# Designing a nanobody against a glutamate-rich edge of a BlaI-family regulator

A glutamate, the first of four in a row, is the most distinctive residue of this site. It offers negative charge beside a patch with two prolines and a leucine, so a binder here has to satisfy both charge and greasy surface. The protein is a BlaI/MecI/CopY family transcriptional regulator from Angelakisella massiliensis, perhaps only one domain of it. Members of this family are typically DNA-binding repressors.

No measurement stands behind what follows: the structures and the binding outcomes alike are computed predictions.

Target sequence: MTIPKKKLSDSELEIMLAVWDAGRPITGSEILQQIRQKRTWALSTLMTVLTRLVEKGYLACDRSTRNNLYSPLVEEEEYKEEESRSFLHRMYGNSLPSLISCLYKSGAIGDKDLEELQDFLDQAQKEE

The binder is a nanobody, numbered here straight along its chain rather than by an antibody scheme.

Starting nanobody: EVQLVESGGGLVQAGGSLRLSCVASGILLELHRNAWYRQPPGNERDWVATITKYRTNYADSVKGRFTVSRDNAKNTLYLQMNSLEPEDTATYYCWDAGEVIWGQGTLVTVSS

Predicted starting complex, target first:
Amino acid sequence: MTIPKKKLSDSELEIMLAVWDAGRPITGSEILQQIRQKRTWALSTLMTVLTRLVEKGYLACDRSTRNNLYSPLVEEEEYKEEESRSFLHRMYGNSLPSLISCLYKSGAIGDKDLEELQDFLDQAQKEE
Amino acid sequence: EVQLVESGGGLVQAGGSLRLSCVASGILLELHRNAWYRQPPGNERDWVATITKYRTNYADSVKGRFTVSRDNAKNTLYLQMNSLEPEDTATYYCWDAGEVIWGQGTLVTVSS
């Protein structure tokens, strides 16, 4: 599976999150209804972004039904893995401890987050 | 040529089970999101289930009774249908997101 070369803009990611959350093929009107729960969206803006996402290879559009149906060509898990790996590589030399240290020192995460991380590590070791 | 071919439909009594298959050629199902839809007589196609590499999702009307799966070595998508009800009577279609392609469908008739 190949992630498209062109990255998602913030608006594009917002649309993709709605499509991924649906768990099924979804119409433009259903997408609009979901994203308008968070902020104002013009229909014309949504249609432009959907067209770009299809052109970029992030969405498929099935035009064989009465209403166009959109489905992701890139799954949320794939996108998160690639973006996280790329970010970690570019900014932190592939050092997860460096990323965590940065977030902790800045106050973006605290002791509770570190406890949750430790719990995750403990659980992962038990499952092996 | 890219094709999806469904099979396994038939007549079954209520409460029975049936397993549908969808064999793909010209594409690899594992690379894409796949789905099952159904079209009851005289009605529109309704979404039934979706499968990706990571997860499955089901329409509320079939949750707990139907299971979608695929065998990547055989390039085949499956729908295991249990506890069938007359309302499940429909033509069942498989679908692939990558090529945006439908199969020809397989008829399932559930008698009371």
């Amino acid at each position: 599976m190949t992630i498209p070369k062109k990255k998602l803009s913030d608006s594009e990611l917002e649309i993709m999150l709605a499509v991924w959350d649906a768990g099924r093929p979804i119409t433009g009107s259903e997408i609009l209804q979901q994203i308008r729960q968070k902020r104002t969206w013009a229909l014309s803006t949504l249609m432009t972004v959907l067209t770009r996402l299809v052109e970029k290879g992030y969405l498929a559009c099935d035009r064989s039904t009465r209403n166009n149906l959109y489905s992701p060509l890139v799954e949320e898990e794939e996108y998160k893995e690639e973006e996280s790996r790329s970010f970690l590589h570019r900014m932190y030399g592939n050092s997860l401890p460096s990323l965590i240290s940065c977030l902790y020192k800045s106050g973006a995460i605290g002791d509770k987050d570190l406890e949750e991380l430790q719990d995750f590590l403990d659980q992962a070791q038990k499952e092996e | 040529e890219v094709q999806l071919v469904e099979s396994g439909g038939g007549l079954v009594q209520a409460g029975g089970s049936l397993r549908l298959s969808c064999v793909a050629s010209g594409i690899l199902l594992e690379l894409h999101r796949n789905a099952w839809y159904r079209q009851p007589p005289g009605n529109e196609r309704d979404w039934v289930a979706t499968i990706t590499k990571y997860r499955t999702n089901y329409a509320d009307s079939v949750k707990g009774r139907f299971t979608v799966s695929r065998d990547n070595a055989k390039n085949t998508l499956y729908l295991q249908m249990n506890s069938l009800e007359p309302e499940d009577t429909a033509t069942y279609y498989c679908w692939d997101a990558g090529e945006v392609i439908w199969g020809q469908g397989t008829l399932v008739t559930v008698s009371s």

That first glutamate is the target's E75, and the two prolines are its P25 and P72. In the starting model, the binder's R33 forms a salt bridge with E75, its Y54 lies along the glutamates, and its W95 rests against P25 and S71. Each mutant below is compared with the incumbent, the best design so far.

## 1. L31->W

Problem: Is the swap L31->W, in CDR1, expected to be affinity-enhancing or affinity-reducing?

Solution: Expected to be enhancing, and the mutant becomes the incumbent. Leucine only grazes the target's M1, at the rim of the interface, and the modelled tryptophan does much the same. The contacts therefore don't explain the predicted gain.

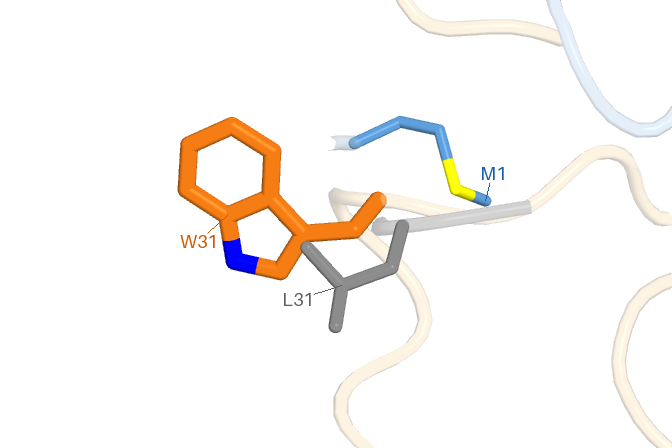
L31->W beside the target's M1, with the old side chain in gray, the new one in orange and the target in blue. Throughout, dashed lines are the polar contacts of just the one model drawn; the description keeps to bonds found in a majority of the models.

## 2. T52->R

Problem: Assuming the T52->R variant, a CDR2 change, were built, would it beat the incumbent at binding the target?

Solution: Probably not; it is predicted to fall far short, and the incumbent stays. T52 sits against the target's E75. Arginine's positive charge might seem ideal there, but the model can't settle on a place for it. Arginine is much larger than threonine, so a lack of room is a plausible reason.

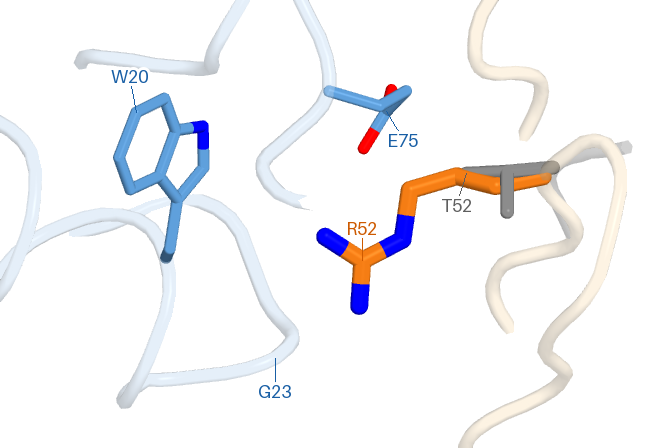
T52->R laid onto the earlier design's pose, with the target's W20, G23 and E75.

## 3. T50->I with Y54->S

Problem: Could I trouble you to assess whether T50->I and Y54->S, both in CDR2, together turn this binder into a better or a worse one?

Solution: A much worse binder, by prediction, so the incumbent stays. T50 lightly touches the target's G23, R24 and P25, while Y54 lies against E75, E77 and E78. Neither replacement is placed with confidence. Serine is probably too small to cover what the tyrosine covered, but the pair doesn't show which swap does the harm.

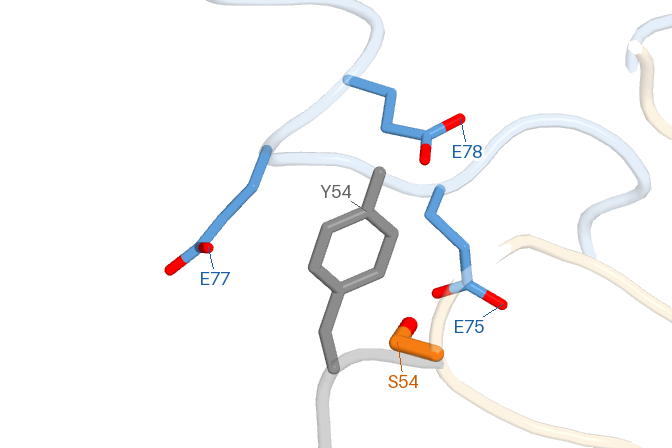
Y54->S, with the target's E75, E77 and E78.

## 4. R33->K

Problem: Is the CDR1 swap R33->K expected to be affinity-enhancing or affinity-reducing?

Solution: Expected to be strongly reducing; the incumbent stays. R33 rests against the target's P72 and forms a salt bridge with E75. Lysine keeps the positive charge, yet its position in the model is uncertain. Charge alone, it seems, does not replace arginine's larger, flatter end group.

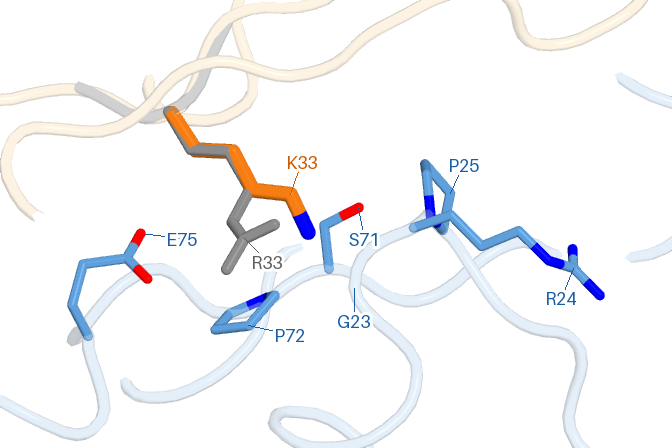
R33->K laid onto the earlier design's pose, with the target's G23, R24, P25, S71, P72 and E75.

## 5. N57->T

Problem: Assuming the N57->T variant, in CDR2, were built, would it beat the incumbent at binding the target?

Solution: Probably not; it is predicted to fall short, and the incumbent stays. N57 sits against the target's G23. The threonine side chain instead hydrogen-bonds to G23's backbone, which looks like a gain, but the binder's W95 loses its hydrogen bond to D62. The new bond may simply not repay that loss.

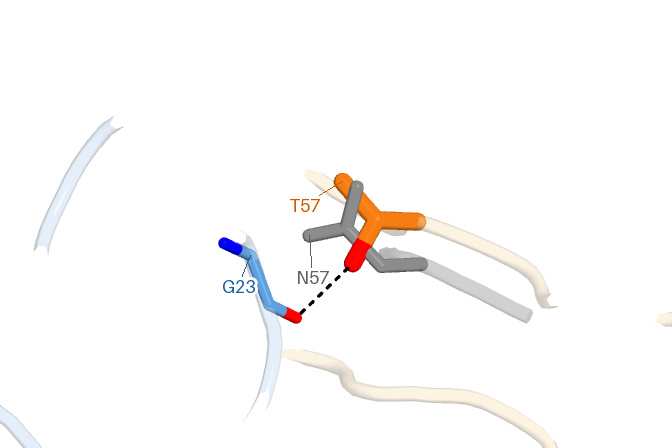
N57->T, with the target's G23.

## 6. W31->E with V100->M

Problem: Could I trouble you to assess whether W31->E in CDR1 and V100->M in CDR3 together turn this binder into a better or a worse one?

Solution: A worse binder, as predicted, so the incumbent stays. W31 only brushes the target's M1, whereas E31 lies near E78, where like charges probably repel. V100 sits against D62; methionine shifts to A60, and W95 again loses its hydrogen bond to D62. The two swaps can't be judged apart.

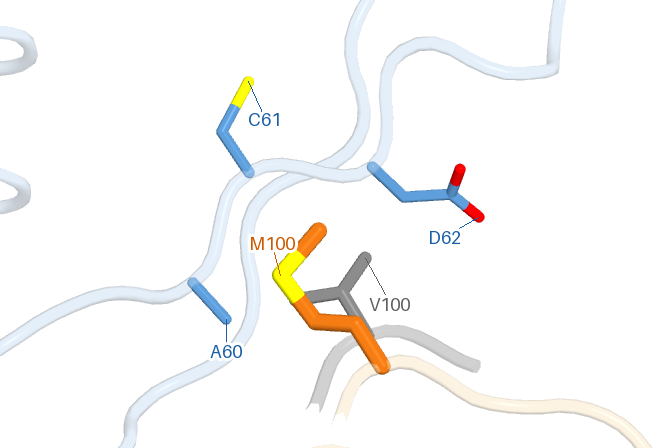
V100->M, with the target's A60, C61 and D62.

## 7. H32->Y

Problem: Is the CDR1 swap H32->Y expected to be affinity-enhancing or affinity-reducing?

Solution: Expected to be enhancing, and this mutant is the new incumbent. H32 makes no lasting contact with the target, while Y32 lies against L73. An aromatic ring offers nonpolar surface to a leucine, which probably helps.

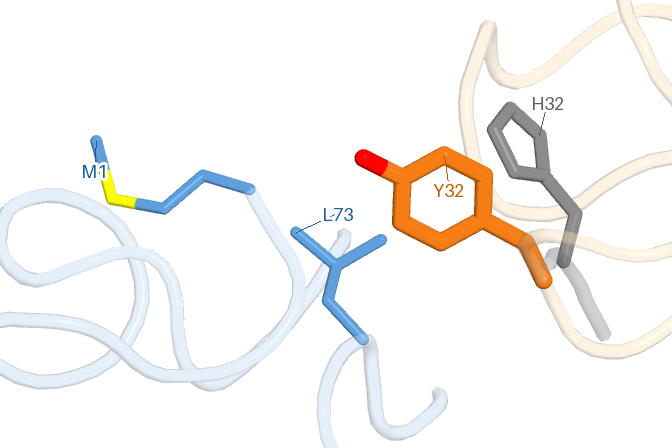
H32->Y, with the target's M1 and L73.

## 8. Y32->L with N57->L

Problem: Assuming a variant with Y32->L in CDR1 and N57->L in CDR2 were built, would it beat the incumbent at binding the target?

Solution: Probably not; it is predicted to fall far short, and the incumbent stays. Y32 covers the target's L73 and N57 sits against G23, but neither leucine settles into a trustworthy position. Leucine has neither tyrosine's ring nor asparagine's polarity, and either lack could matter. The pair leaves that open.

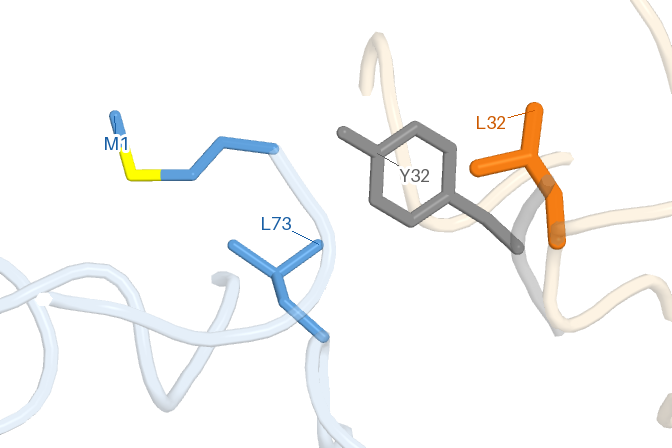
Y32->L laid onto the earlier design's pose, with the target's M1 and L73.

## 9. R33->S with N57->S

Problem: Could I trouble you to assess whether R33->S in CDR1 and N57->S in CDR2 together turn this binder into a better or a worse one?

Solution: Neither; it is predicted to stay comparable, so the incumbent is kept. R33 gives up its contact with the target's P72 and its salt bridge with E75, and S33 hydrogen-bonds to S71 instead. N57's contact with G23 becomes a hydrogen bond from S57 to G23's backbone. These small polar bonds may offset what is lost, though the contribution of each swap is unknown.

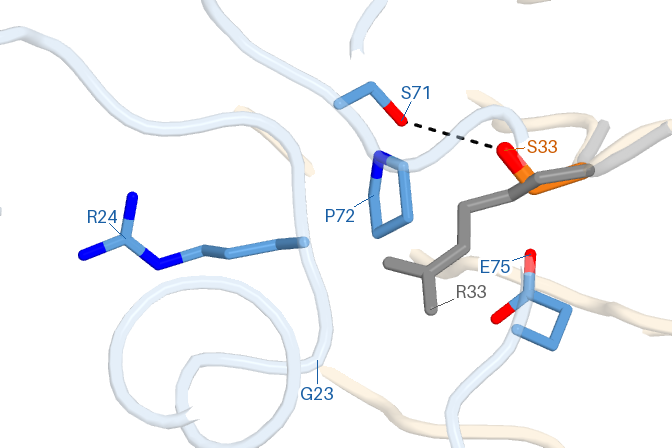
R33->S, with the target's G23, R24, S71, P72 and E75.

## 10. Y54->R with W95->Q

Problem: Are the swaps Y54->R in CDR2 and W95->Q in CDR3, made together, expected to be affinity-enhancing or affinity-reducing?

Solution: Expected to be strongly reducing; the incumbent stays. Y54 lies along the target's E75, E77 and E78, while W95 rests against P25 and S71 and hydrogen-bonds to D62. Neither new side chain has a dependable position. Both swaps remove an aromatic ring, a likely loss of contact surface, but the blame can't be divided.

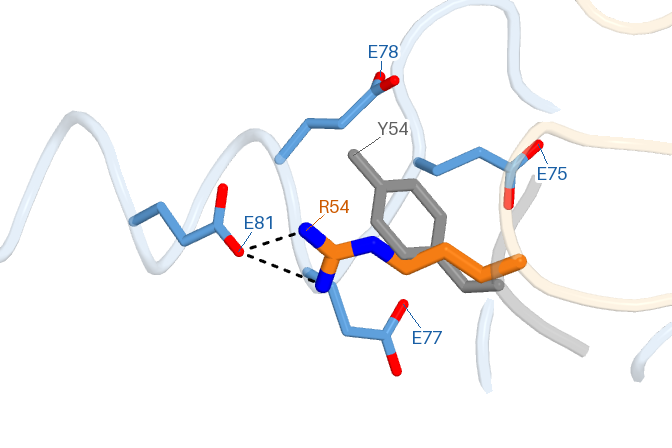
Y54->R, with the target's E75, E77, E78 and E81.

## 11. R33->M with V100->P

Problem: Assuming a variant with R33->M in CDR1 and V100->P in CDR3 were built, would it beat the incumbent at binding the target?

Solution: Most likely, yes, by prediction, and it becomes the incumbent. R33 trades its salt bridge with the target's E75 for a methionine that lies against R24, P25 and P72. P100 stays against D62, as V100 did. Elsewhere, the binder's T50 now rests on G23 and its W102 on T65. Methionine's nonpolar chain plausibly suits the two prolines, but the pair doesn't isolate its share.

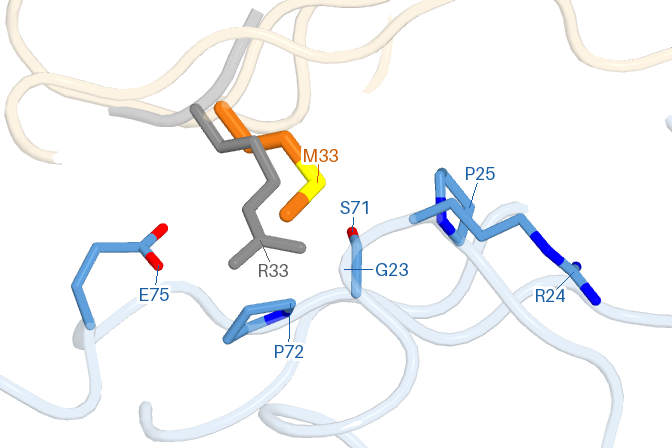
R33->M, with the target's G23, R24, P25, S71, P72 and E75.

## 12. P100->F

Problem: Could I trouble you to assess whether P100->F, in CDR3, turns this binder into a better or a worse one?

Solution: A much worse binder, by prediction, and the incumbent stays. P100 touches only the target's D62, whereas F100 reaches A60, C61 and D62. Meanwhile the binder's Y37 lets go of P25. More contact at one position hasn't meant a better prediction; phenylalanine's bulk may be too much here.

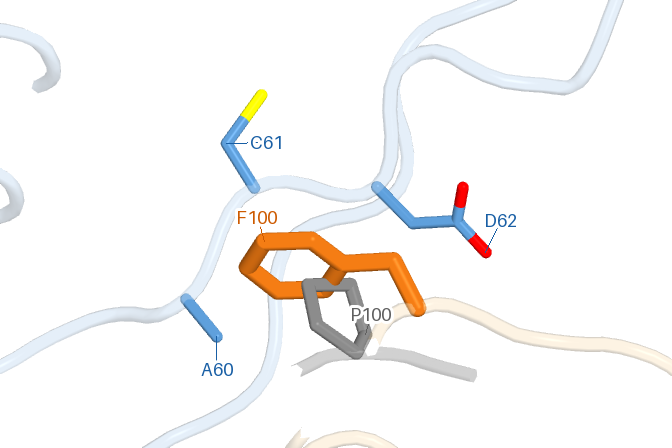
P100->F, with the target's A60, C61 and D62.

## 13. T52->V

Problem: Is the CDR2 swap T52->V expected to be affinity-enhancing or affinity-reducing?

Solution: Expected to be reducing, so the incumbent stays. Both T52 and V52 sit against the target's E75. The binder's K53 gains a salt bridge with E78, but its Y54 loses contact with E75, E77 and E78. Valine is close to threonine in size but has no hydroxyl, probably a poorer match for a charged glutamate.

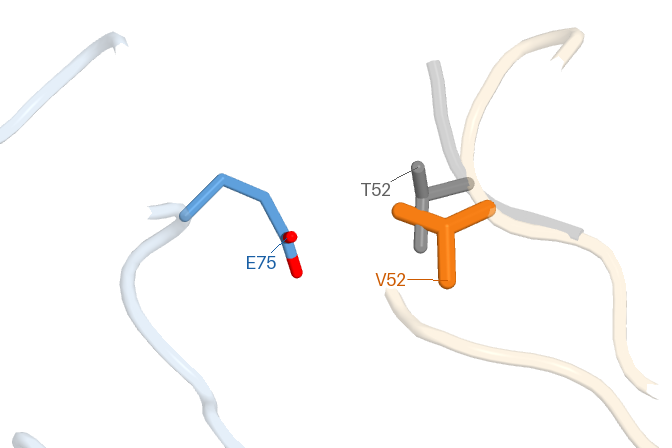
T52->V, with the target's E75.

## 14. M33->T with R55->Y

Problem: Assuming a variant with M33->T in CDR1 and R55->Y in CDR2 were built, would it beat the incumbent at binding the target?

Solution: Probably not; it is predicted to fall far short, and the incumbent stays. M33 covers the target's R24, P25 and P72, while R55 forms salt bridges with E76 and E77. Neither substitute is confidently placed. Tyrosine lacks arginine's positive charge, a likely cost beside glutamates, but threonine's part can't be separated out.

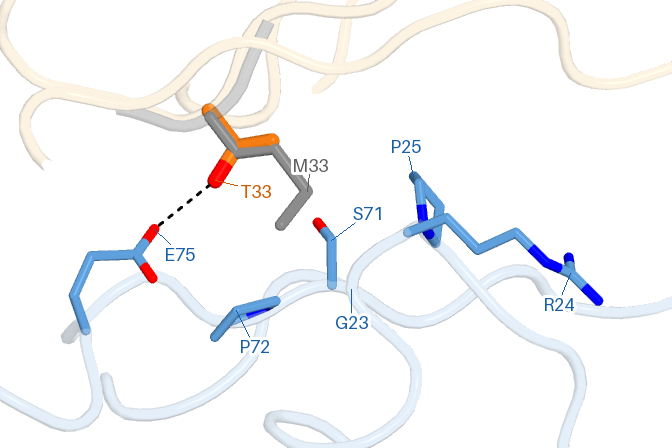
M33->T, with the target's G23, R24, P25, S71, P72 and E75.

## 15. W31->L

Problem: Could I trouble you to assess whether W31->L, in CDR1, turns this binder into a better or a worse one?

Solution: Neither; it is predicted to stay comparable, and the incumbent keeps its tryptophan. Both side chains make only slight contact with the target's M1, which fits an even result. It doesn't explain why the opposite swap was predicted to help in the starting design.

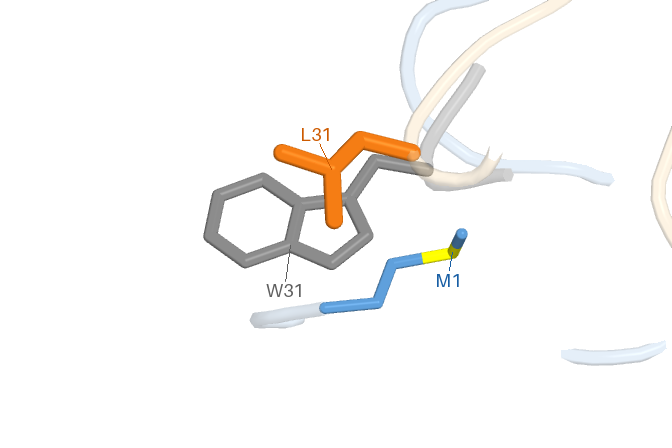
W31->L, with the target's M1.

## 16. M33->F

Problem: Is the CDR1 swap M33->F expected to be affinity-enhancing or affinity-reducing?

Solution: Expected to be strongly reducing; the incumbent stays. M33 and F33 both lie against the target's R24, P25 and P72. The losses are elsewhere: the binder's E44 drops its salt bridge with R66, R55 drops the one with E76, and N57 leaves G23. The bulkier, stiffer ring may be upsetting its surroundings.

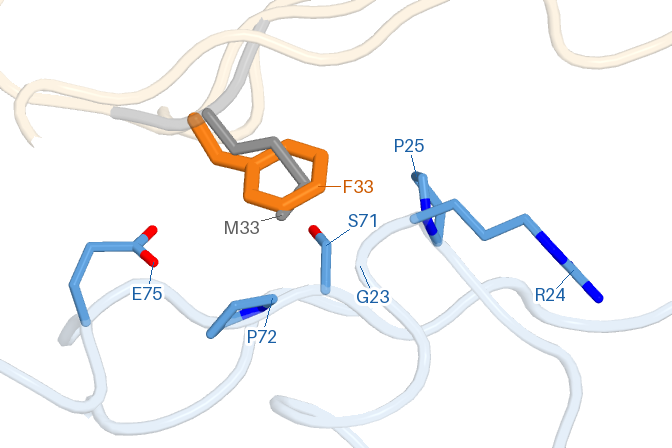
M33->F, with the target's G23, R24, P25, S71, P72 and E75.

## 17. Y32->R

Problem: Assuming the Y32->R variant, in CDR1, were built, would it beat the incumbent at binding the target?

Solution: Probably not; it is predicted to fall short, and the incumbent stays. Y32 rests against the target's L73, while R32 finds no stable partner. The binder's W31 gains contact with M1, but its Y37 loses P25. A charged side chain is likely a poor match for leucine.

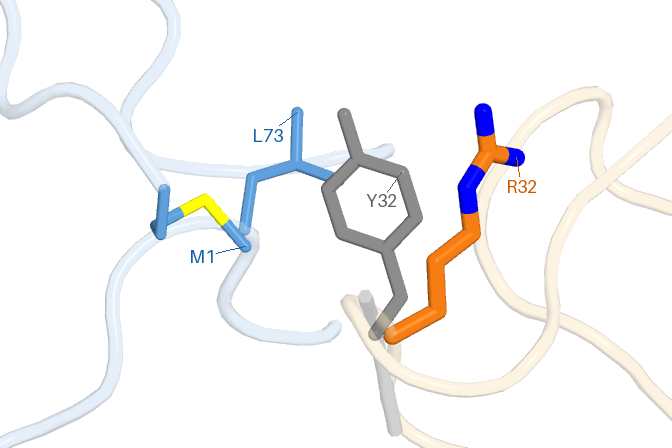
Y32->R, with the target's M1 and L73.

## 18. P100->L

Problem: Could I trouble you to assess whether P100->L, in CDR3, turns this binder into a better or a worse one?

Solution: Neither; it is predicted to stay comparable, so the incumbent keeps its proline. P100 touches the target's D62, and L100 adds A60 and C61, while the binder's Y37 loses P25. Phenylalanine shows the same changes in contact but a far poorer prediction, so contacts alone don't separate the two. Leucine's smaller size may.

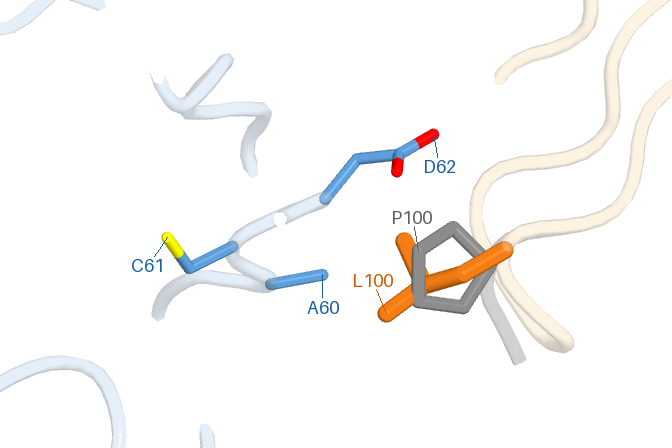
P100->L, with the target's A60, C61 and D62.

## The design that stands at the end

The best design is the mutant from trial 11. It carries L31->W, H32->Y, R33->M and V100->P, and is predicted to bind far better than the start.

Final nanobody: EVQLVESGGGLVQAGGSLRLSCVASGILLEWYMNAWYRQPPGNERDWVATITKYRTNYADSVKGRFTVSRDNAKNTLYLQMNSLEPEDTATYYCWDAGEPIWGQGTLVTVSS

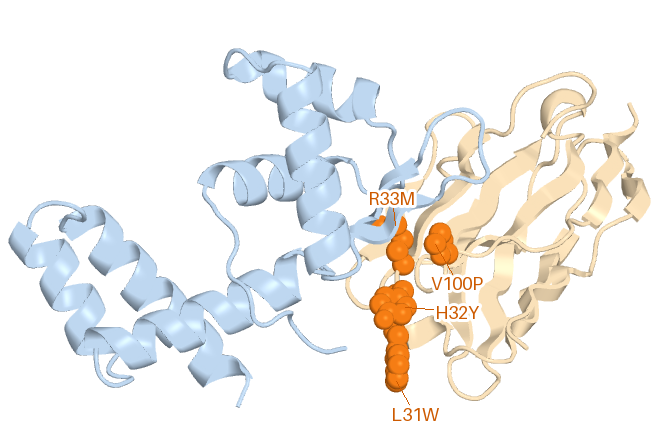
The whole final complex, with the target in pale blue, the binder in pale orange and the side chains that differ from the start as orange spheres.

## What this target wants from a binder

Along the target's glutamates, the predictions favor a division of labor in CDR2. Y54 supplies broad surface against E75, E77 and E78, and R55 supplies positive charge to E76 and E77. Changes to either were predicted to be costly, though always alongside another swap. T52, facing E75, should stay small and polar: arginine does far worse and valine worse.

Around P25 and P72, position 33 favors a slim, nonpolar methionine, although its gain came together with V100->P. Phenylalanine is best avoided there, and so was lysine when arginine held the position. W95 bridges P25, S71 and D62 and seems worth keeping, though it was changed only as part of a pair. Position 32 favors tyrosine against L73, over both histidine and arginine.

Near G23, asparagine at 57 is the safe choice. Threonine is predicted to be worse, while serine held even in a paired swap. At position 100, by D62, proline and leucine come out level and phenylalanine is too much. Position 31 is forgiving between tryptophan and leucine, but a glutamate there risks repulsion from E78.

The framework contributes too, with E44 paired to R66, Y37 on P25, W47 on R24 and W102 near D62, S64 and T65. None of these was changed, so their importance is inferred from the model alone. The broadest lesson is that an added contact or an opposite charge is not enough: the predictions favor side chains that fit without disturbing their neighbors.